A phenylalanine in a loop rich in acidic residues, next to a helical surface, marks the site studied here. The target is a post-transcriptional regulator from Bacillales, possibly a single domain of it, and the binder is a nanobody. All structures and outcomes are computer predictions from a model of the interface, not measurements.

Target sequence: MVTPEEQLEHYIISSKELLTIEDIKELEHFFNHREYEMAFEGLIIELTNIDKYPNNFSFSHWKSLGKHFKLDKETVFDEYIWEKFMKWGKSYL

Starting nanobody: DVQLVESGGGLVQPGGSLRLSCAASESDFNGNAFAWYRQGPGEQRELVAVITKKKKIHYADSVKGRFTISRDNAKNMVYLLMSNLRPEDTAVYYCNRMLFGPWGQGTQVTVSS

This is the structural model for those sequences.
């Protein structure tokens, strides 16, 4: 069974085509230092800003991972990011 | 958009110290984490330090023990105290509320003998 951290790593990789190399380096920095909440929140911030979806995006799986990292309760970068994520994810067909 | 103004850069000798400041509007400051980034000559922009609204702090490995990030929520200010500066710390330093977004002009730090 894939761990939440492995799941997050796959999501960062699947987003490489959409984000700049600088964005990806920053997310990988957080990930490699075990700052998984910062990495996922940062990924969501970047994707919602450009309003694009990575390949094989699954809102239900991404939402579950976000709740695992408690982004619906406490965030680091943007206190409104859960609201933005929910709106962005619901817009995906 | 976020309106952040960086200041406090300059020329300093190796081993010296410098304090950078980041001024934000009240609306951009409240409820947000802030970060300092830097971009050296011919290099990609890299994260230096993060401070959350609850003052949880994270540093890049290259600056741990030398740099201190802090915030003053009453003044809407974020600071970066840089100590024991090295030539490789030479860069334009940026303050940003978000990981992605428009960047300001930054403030130049040059460490040279």

Numbering runs sequentially along each chain, not by an antibody scheme. Every substitution is in the binder, and each round is compared with the baseline, the best design so far.

What does H58->G/L99->V do, in CDR2 and CDR3?

Prediction: The pair is computed to be unfavorable. In the baseline, H58 hydrogen-bonds to target H29 and rests against H33, while L99 lies among target E26, F30, G42 and F77. Both side chains shrink, plausibly leaving gaps, but the variant cannot be placed reliably and neither change is isolated.

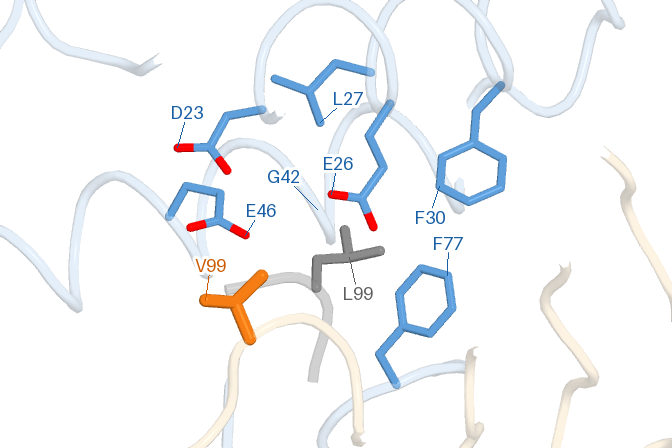
L99->V near target E26, F30, G42 and F77, with the old side chain gray, the new one orange and target residues blue. Each close-up shows one of several predicted models, with close polar atoms joined by dashes; a bond that most other predictions lack is treated as absent in the text.

How does N32->Y/L99->F, in CDR1 and CDR3, fare?

Prediction: The effect is positive, and this becomes the baseline. N32 only grazes the target loop, whereas Y32 lies against its D78 and Y80. F99 gives up target F30 but adds L27 and I45, and binder G31 and A33 form backbone hydrogen bonds with target E79 and F77. Larger rings may fill both sites better, though the credit cannot be divided.

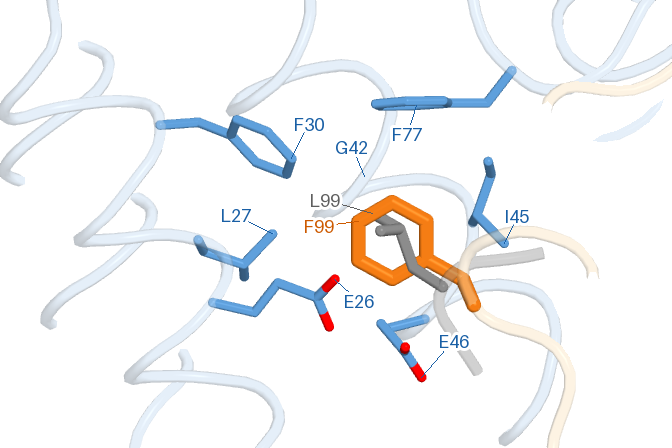
L99->F among target L27, G42, I45, E46 and F77.

What about A33->S/K53->A, in CDR1 and CDR2?

Prediction: This is computed to be unfavorable, and no dependable pose emerges. Baseline A33 touches target F77, while K53 hydrogen-bonds to target T75 and leans on V76. A hydroxyl beside the phenyl ring or the shortening at 53 could be responsible.

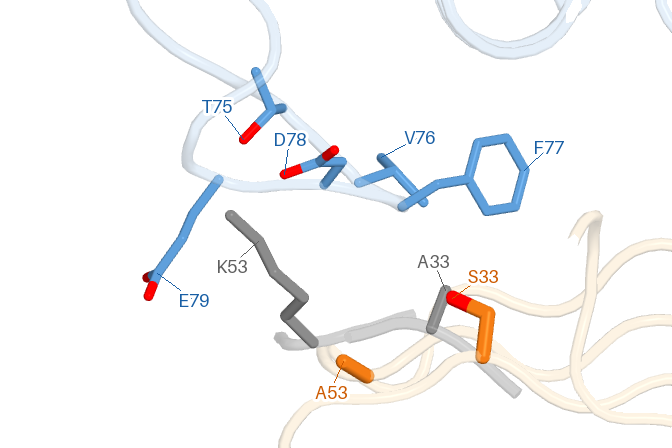
A33->S/K53->A beside target T75, V76 and F77.

What happens with K53->L in CDR2?

Prediction: The effect is strongly positive, and L53 is carried forward. Lysine's hydrogen bonds to target T75 give way to a backbone bond with V76 and side-chain contact with V76, F77 and E79. Binder K56 and H58 also reach target M38, although K54 loses its salt bridge to target E74. Leucine probably suits the nonpolar middle of this loop better than a charge does.

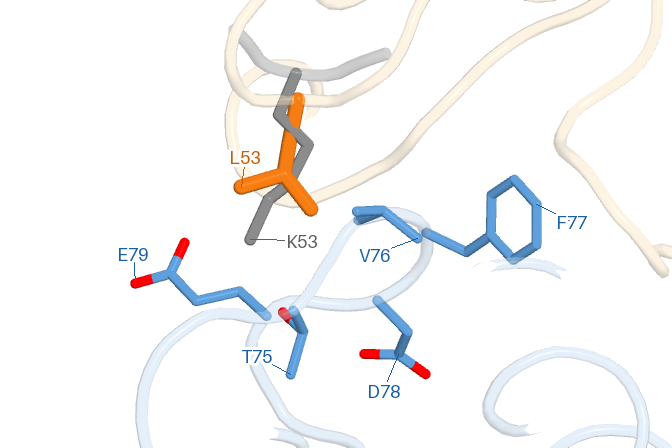
K53->L alongside target T75, V76, F77 and E79.

How does F99->P in CDR3 compare?

Prediction: It is computed to be highly unfavorable. F99 occupies a pocket lined by target L27, G42, I45, E46 and F77, and with proline the model finds no trustworthy arrangement. Proline likely leaves that space unfilled and may also distort CDR3.

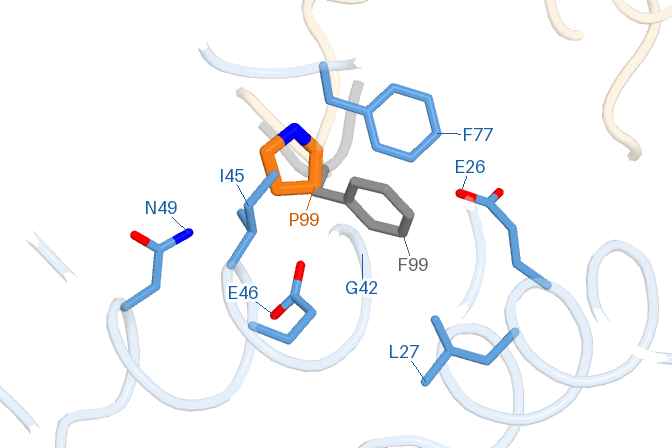
F99->P with target L27, G42, I45, E46 and F77.

What follows from T52->W in CDR2?

Prediction: The effect is strongly negative. T52 sits against target V76, whereas the tryptophan variant has no reliable placement. The indole may be too bulky for this spot beside the loop.

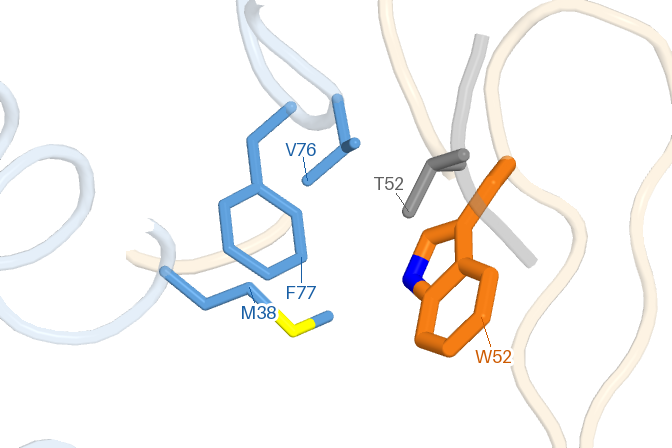
T52->W near target M38, V76 and F77.

How does G31->T/F99->Y, in CDR1 and CDR3, turn out?

Prediction: Together they are computed to be very unfavorable. T31 touches target E79 but lacks glycine's backbone hydrogen bond to it, and binder D28 loses its hold on target Y80. Y99 keeps most of the pocket contacts, though not L27. The losses cluster in CDR1, which suggests threonine disturbs that loop, but this round cannot separate the substitutions.

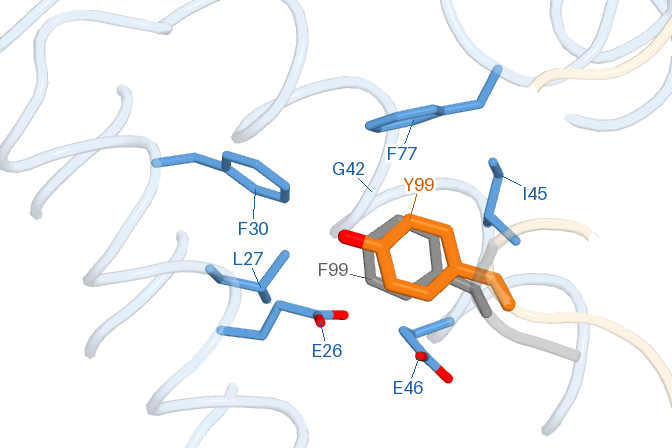
F99->Y amid target L27, G42, I45, E46 and F77.

What does F99->E do in CDR3?

Prediction: A large negative effect results, with no credible pose. Glutamate replaces the ring that meets target L27, I45 and F77. It would bring a negative charge into a partly nonpolar pocket flanked by target E26 and E46, a likely mismatch on both grounds.

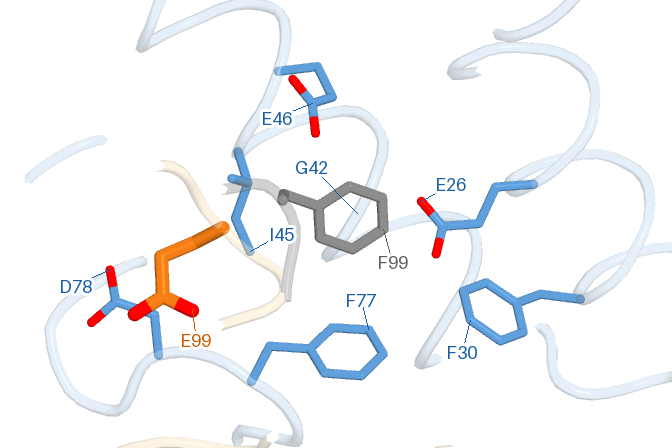
F99->E near target E26, I45, E46 and F77.

What about H58->Y/M98->H, in CDR2 and CDR3?

Prediction: The combination is computed to be strongly unfavorable. H58 hydrogen-bonds to target H29 and nestles against F30, H33 and M38, of which Y58 retains only M38. M98 touches target F30 and F77, while H98 makes no lasting contact. Binder V50 also slips off F30. Although F99 now reaches that ring, poorer coverage around it may explain the result, and either substitution could contribute.

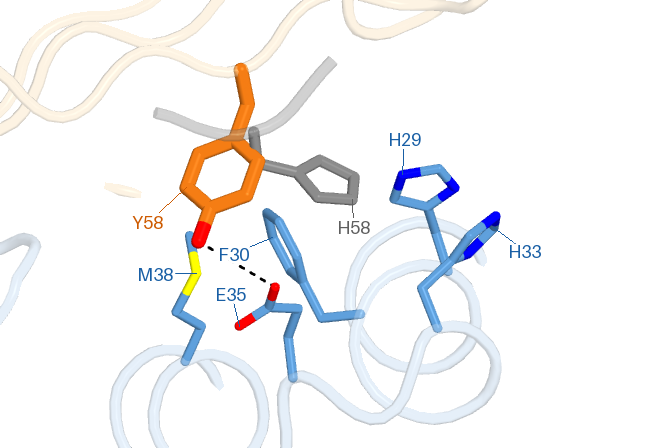
H58->Y beside target H29, F30, H33 and M38.

How does T52->S in CDR2 fare?

Prediction: Its effect is strongly negative. Serine still touches target V76, but binder L53 loses its backbone bond to that residue and V50 loses target F30. Threonine's methyl group may hold CDR2 in position. Taken with tryptophan, this suggests a narrow size tolerance.

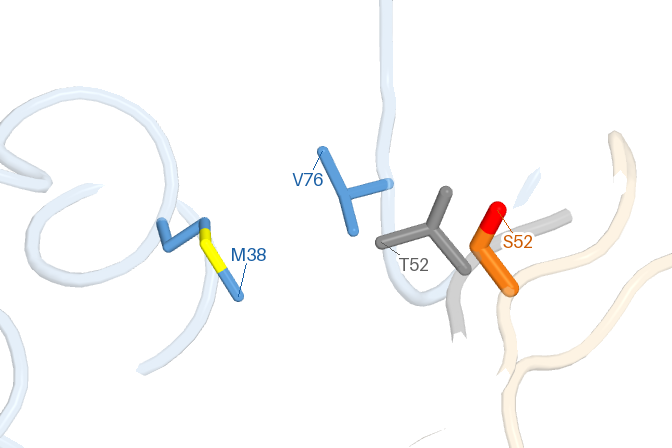
T52->S next to target M38 and V76.

What happens with D28->E/G31->L, both in CDR1?

Prediction: They are computed to be highly unfavorable. E28 lacks aspartate's hydrogen bond to target Y80, and L31 merely brushes the loop where glycine bonds to the backbone of target E79. Binder Y32 loses target D78 and Y80, and A33 loses its backbone bond to F77. As with threonine, a side chain at 31 may unseat CDR1, although E28 could share the blame.

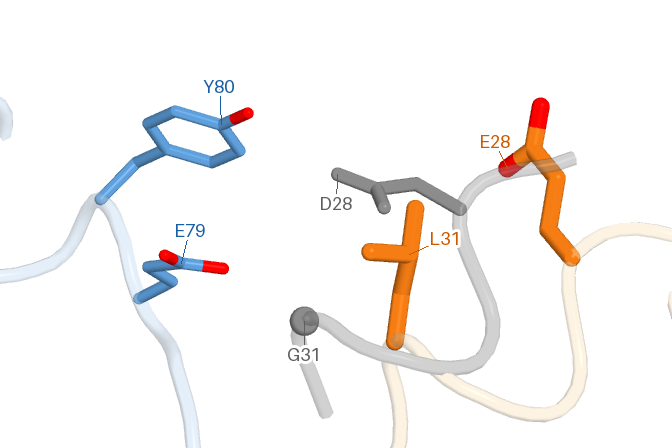
D28->E/G31->L near target E79 and Y80.

How does K54->R in CDR2 compare?

Prediction: The substitution is computed to be favorable and joins the baseline. K54 hardly reaches target T75, whereas R54 hydrogen-bonds to its backbone and lies along E74. Arginine's longer reach and broad hydrogen-bonding group probably suit this edge of the loop.

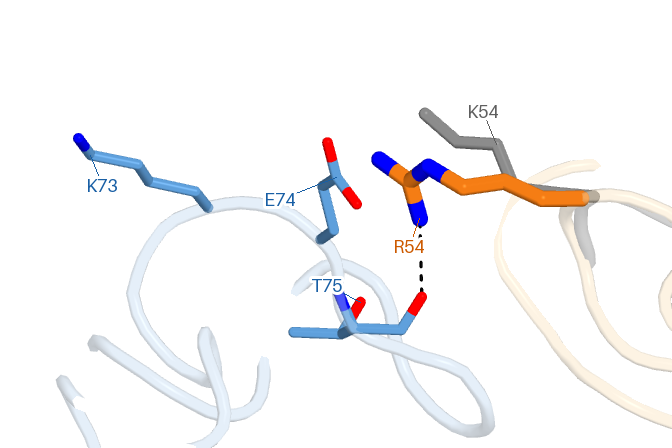
K54->R beside target K73, E74 and T75.

What does F99->Y in CDR3 do by itself?

Prediction: The effect is about neutral, and F99 stays. Tyrosine keeps target G42, I45, E46 and F77, loses L27, and gains hydrogen bonds with E26 and, through backbone, N49. The pocket appears to accept either ring. This points to G31->T as the trouble in the earlier pair, though the baseline now carries R54.

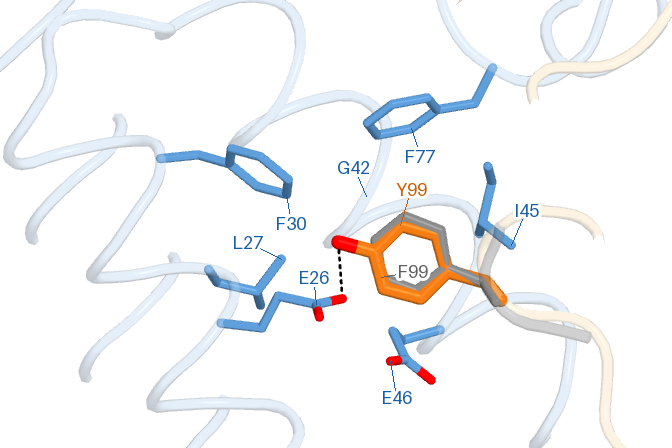
F99->Y with target E26, L27, G42, I45, E46 and F77.

What follows from Y32->F in CDR1?

Prediction: It is computed to make little difference, so Y32 remains. Both rings rest against target D78 and Y80, implying that the hydroxyl contributes little.

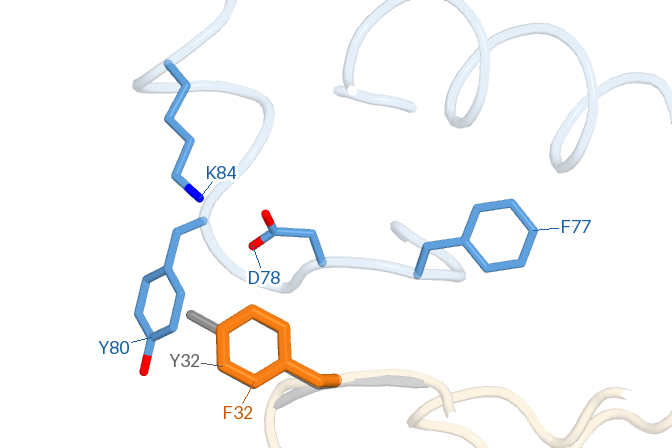
Y32->F near target F77, D78 and Y80.

How does D28->N in CDR1 turn out?

Prediction: The outcome is essentially unchanged, and D28 is kept. Asparagine removes a negative charge close to target E79, but it gives up the hydrogen bond to target Y80, and binder Y32 loses that ring too. Relieved repulsion and lost contact may roughly cancel.

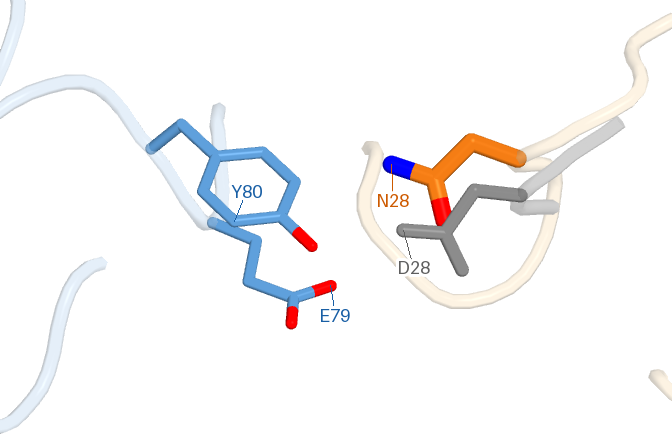
D28->N beside target E79 and Y80.

What about F99->I in CDR3?

Prediction: This is computed to be very unfavorable. Isoleucine only skims target E26, E46 and N49, surrendering the ring's contacts with L27, G42, I45 and F77. New contacts from binder Q44 to target E22 and F100 to N49 do not compensate. Being nonpolar seems insufficient here without the reach and flat shape of a ring.

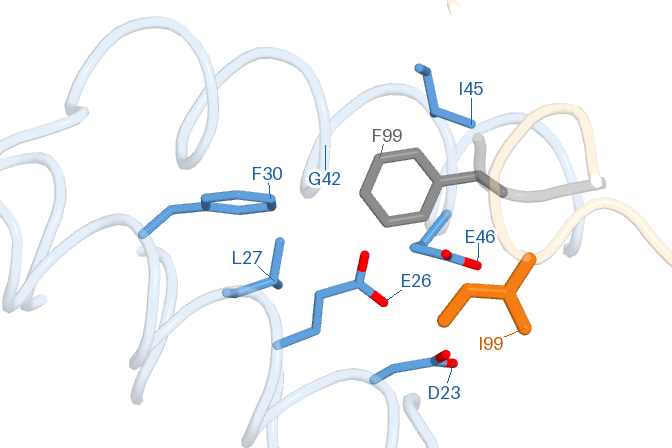
F99->I near target E26, L27, G42, I45 and E46.

What happens with A33->S/R54->L, in CDR1 and CDR2?

Prediction: The effect is strongly negative, and the variant's pose is uncertain. Serine puts a polar group where alanine meets target F77, and leucine cannot make arginine's side-chain hydrogen bond to target T75. Both rounds containing A33->S lose ground, but it is never tested alone.

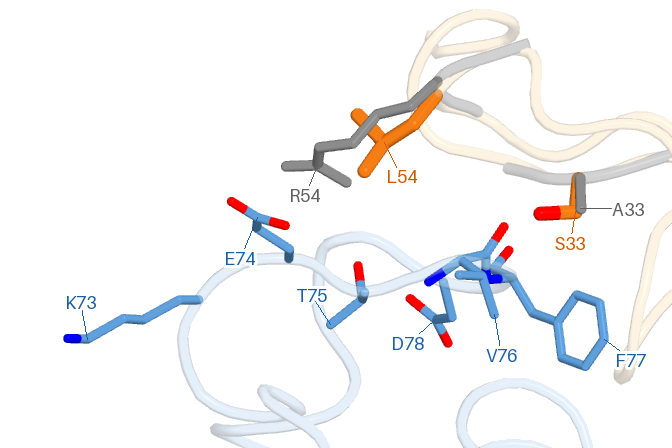
A33->S/R54->L laid onto the earlier design's pose, with target E74, T75, V76 and F77.

How does Y32->L in CDR1 fare?

Prediction: It is computed to be highly unfavorable. Leucine just brushes target F77 in place of tyrosine's contacts with D78 and Y80, and the backbone bonds from binder G31 and A33 to the loop disappear. Since phenylalanine is tolerated, an aromatic ring probably keeps CDR1 seated.

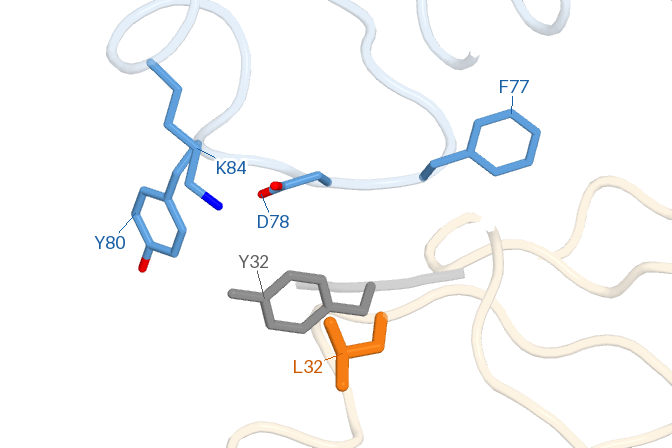
Y32->L near target F77, D78 and Y80.

The best design overall carries N32->Y/K53->L/K54->R/L99->F. It is predicted to bind far better than the starting nanobody, with a confidently modelled interface.

Final nanobody: DVQLVESGGGLVQPGGSLRLSCAASESDFNGYAFAWYRQGPGEQRELVAVITLRKKIHYADSVKGRFTISRDNAKNMVYLLMSNLRPEDTAVYYCNRMFFGPWGQGTQVTVSS

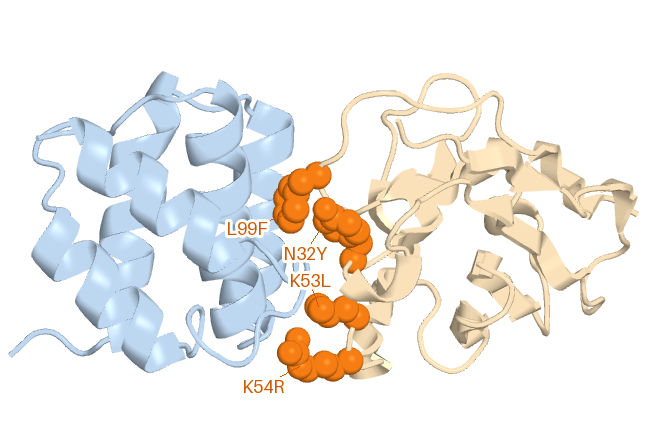
The final complex, with the target pale blue, the binder pale orange and the side chains that differ from the start as orange spheres.

What does this target want from a binder?

The predictions favor close contact with the target loop from E74 to Y80, centered on F77. Binder positions 31, 33 and 53 supply backbone hydrogen bonds, supported by phenylalanine or tyrosine at 32. In CDR2, the preferred residues are threonine at 52, leucine at 53 against target V76 and F77, and arginine at 54 beside target E74 and T75. Binder position 28 accepts aspartate or asparagine.

On the helical side, the predictions favor phenylalanine or tyrosine at binder 99, in the pocket between target I45 and F77. They also support keeping binder G31, A33, H58 and M98, though these are only ever changed in pairs. The substitutions to avoid are proline, glutamate or isoleucine at 99, leucine at 32, serine or tryptophan at 52, and probably an added side chain at 31.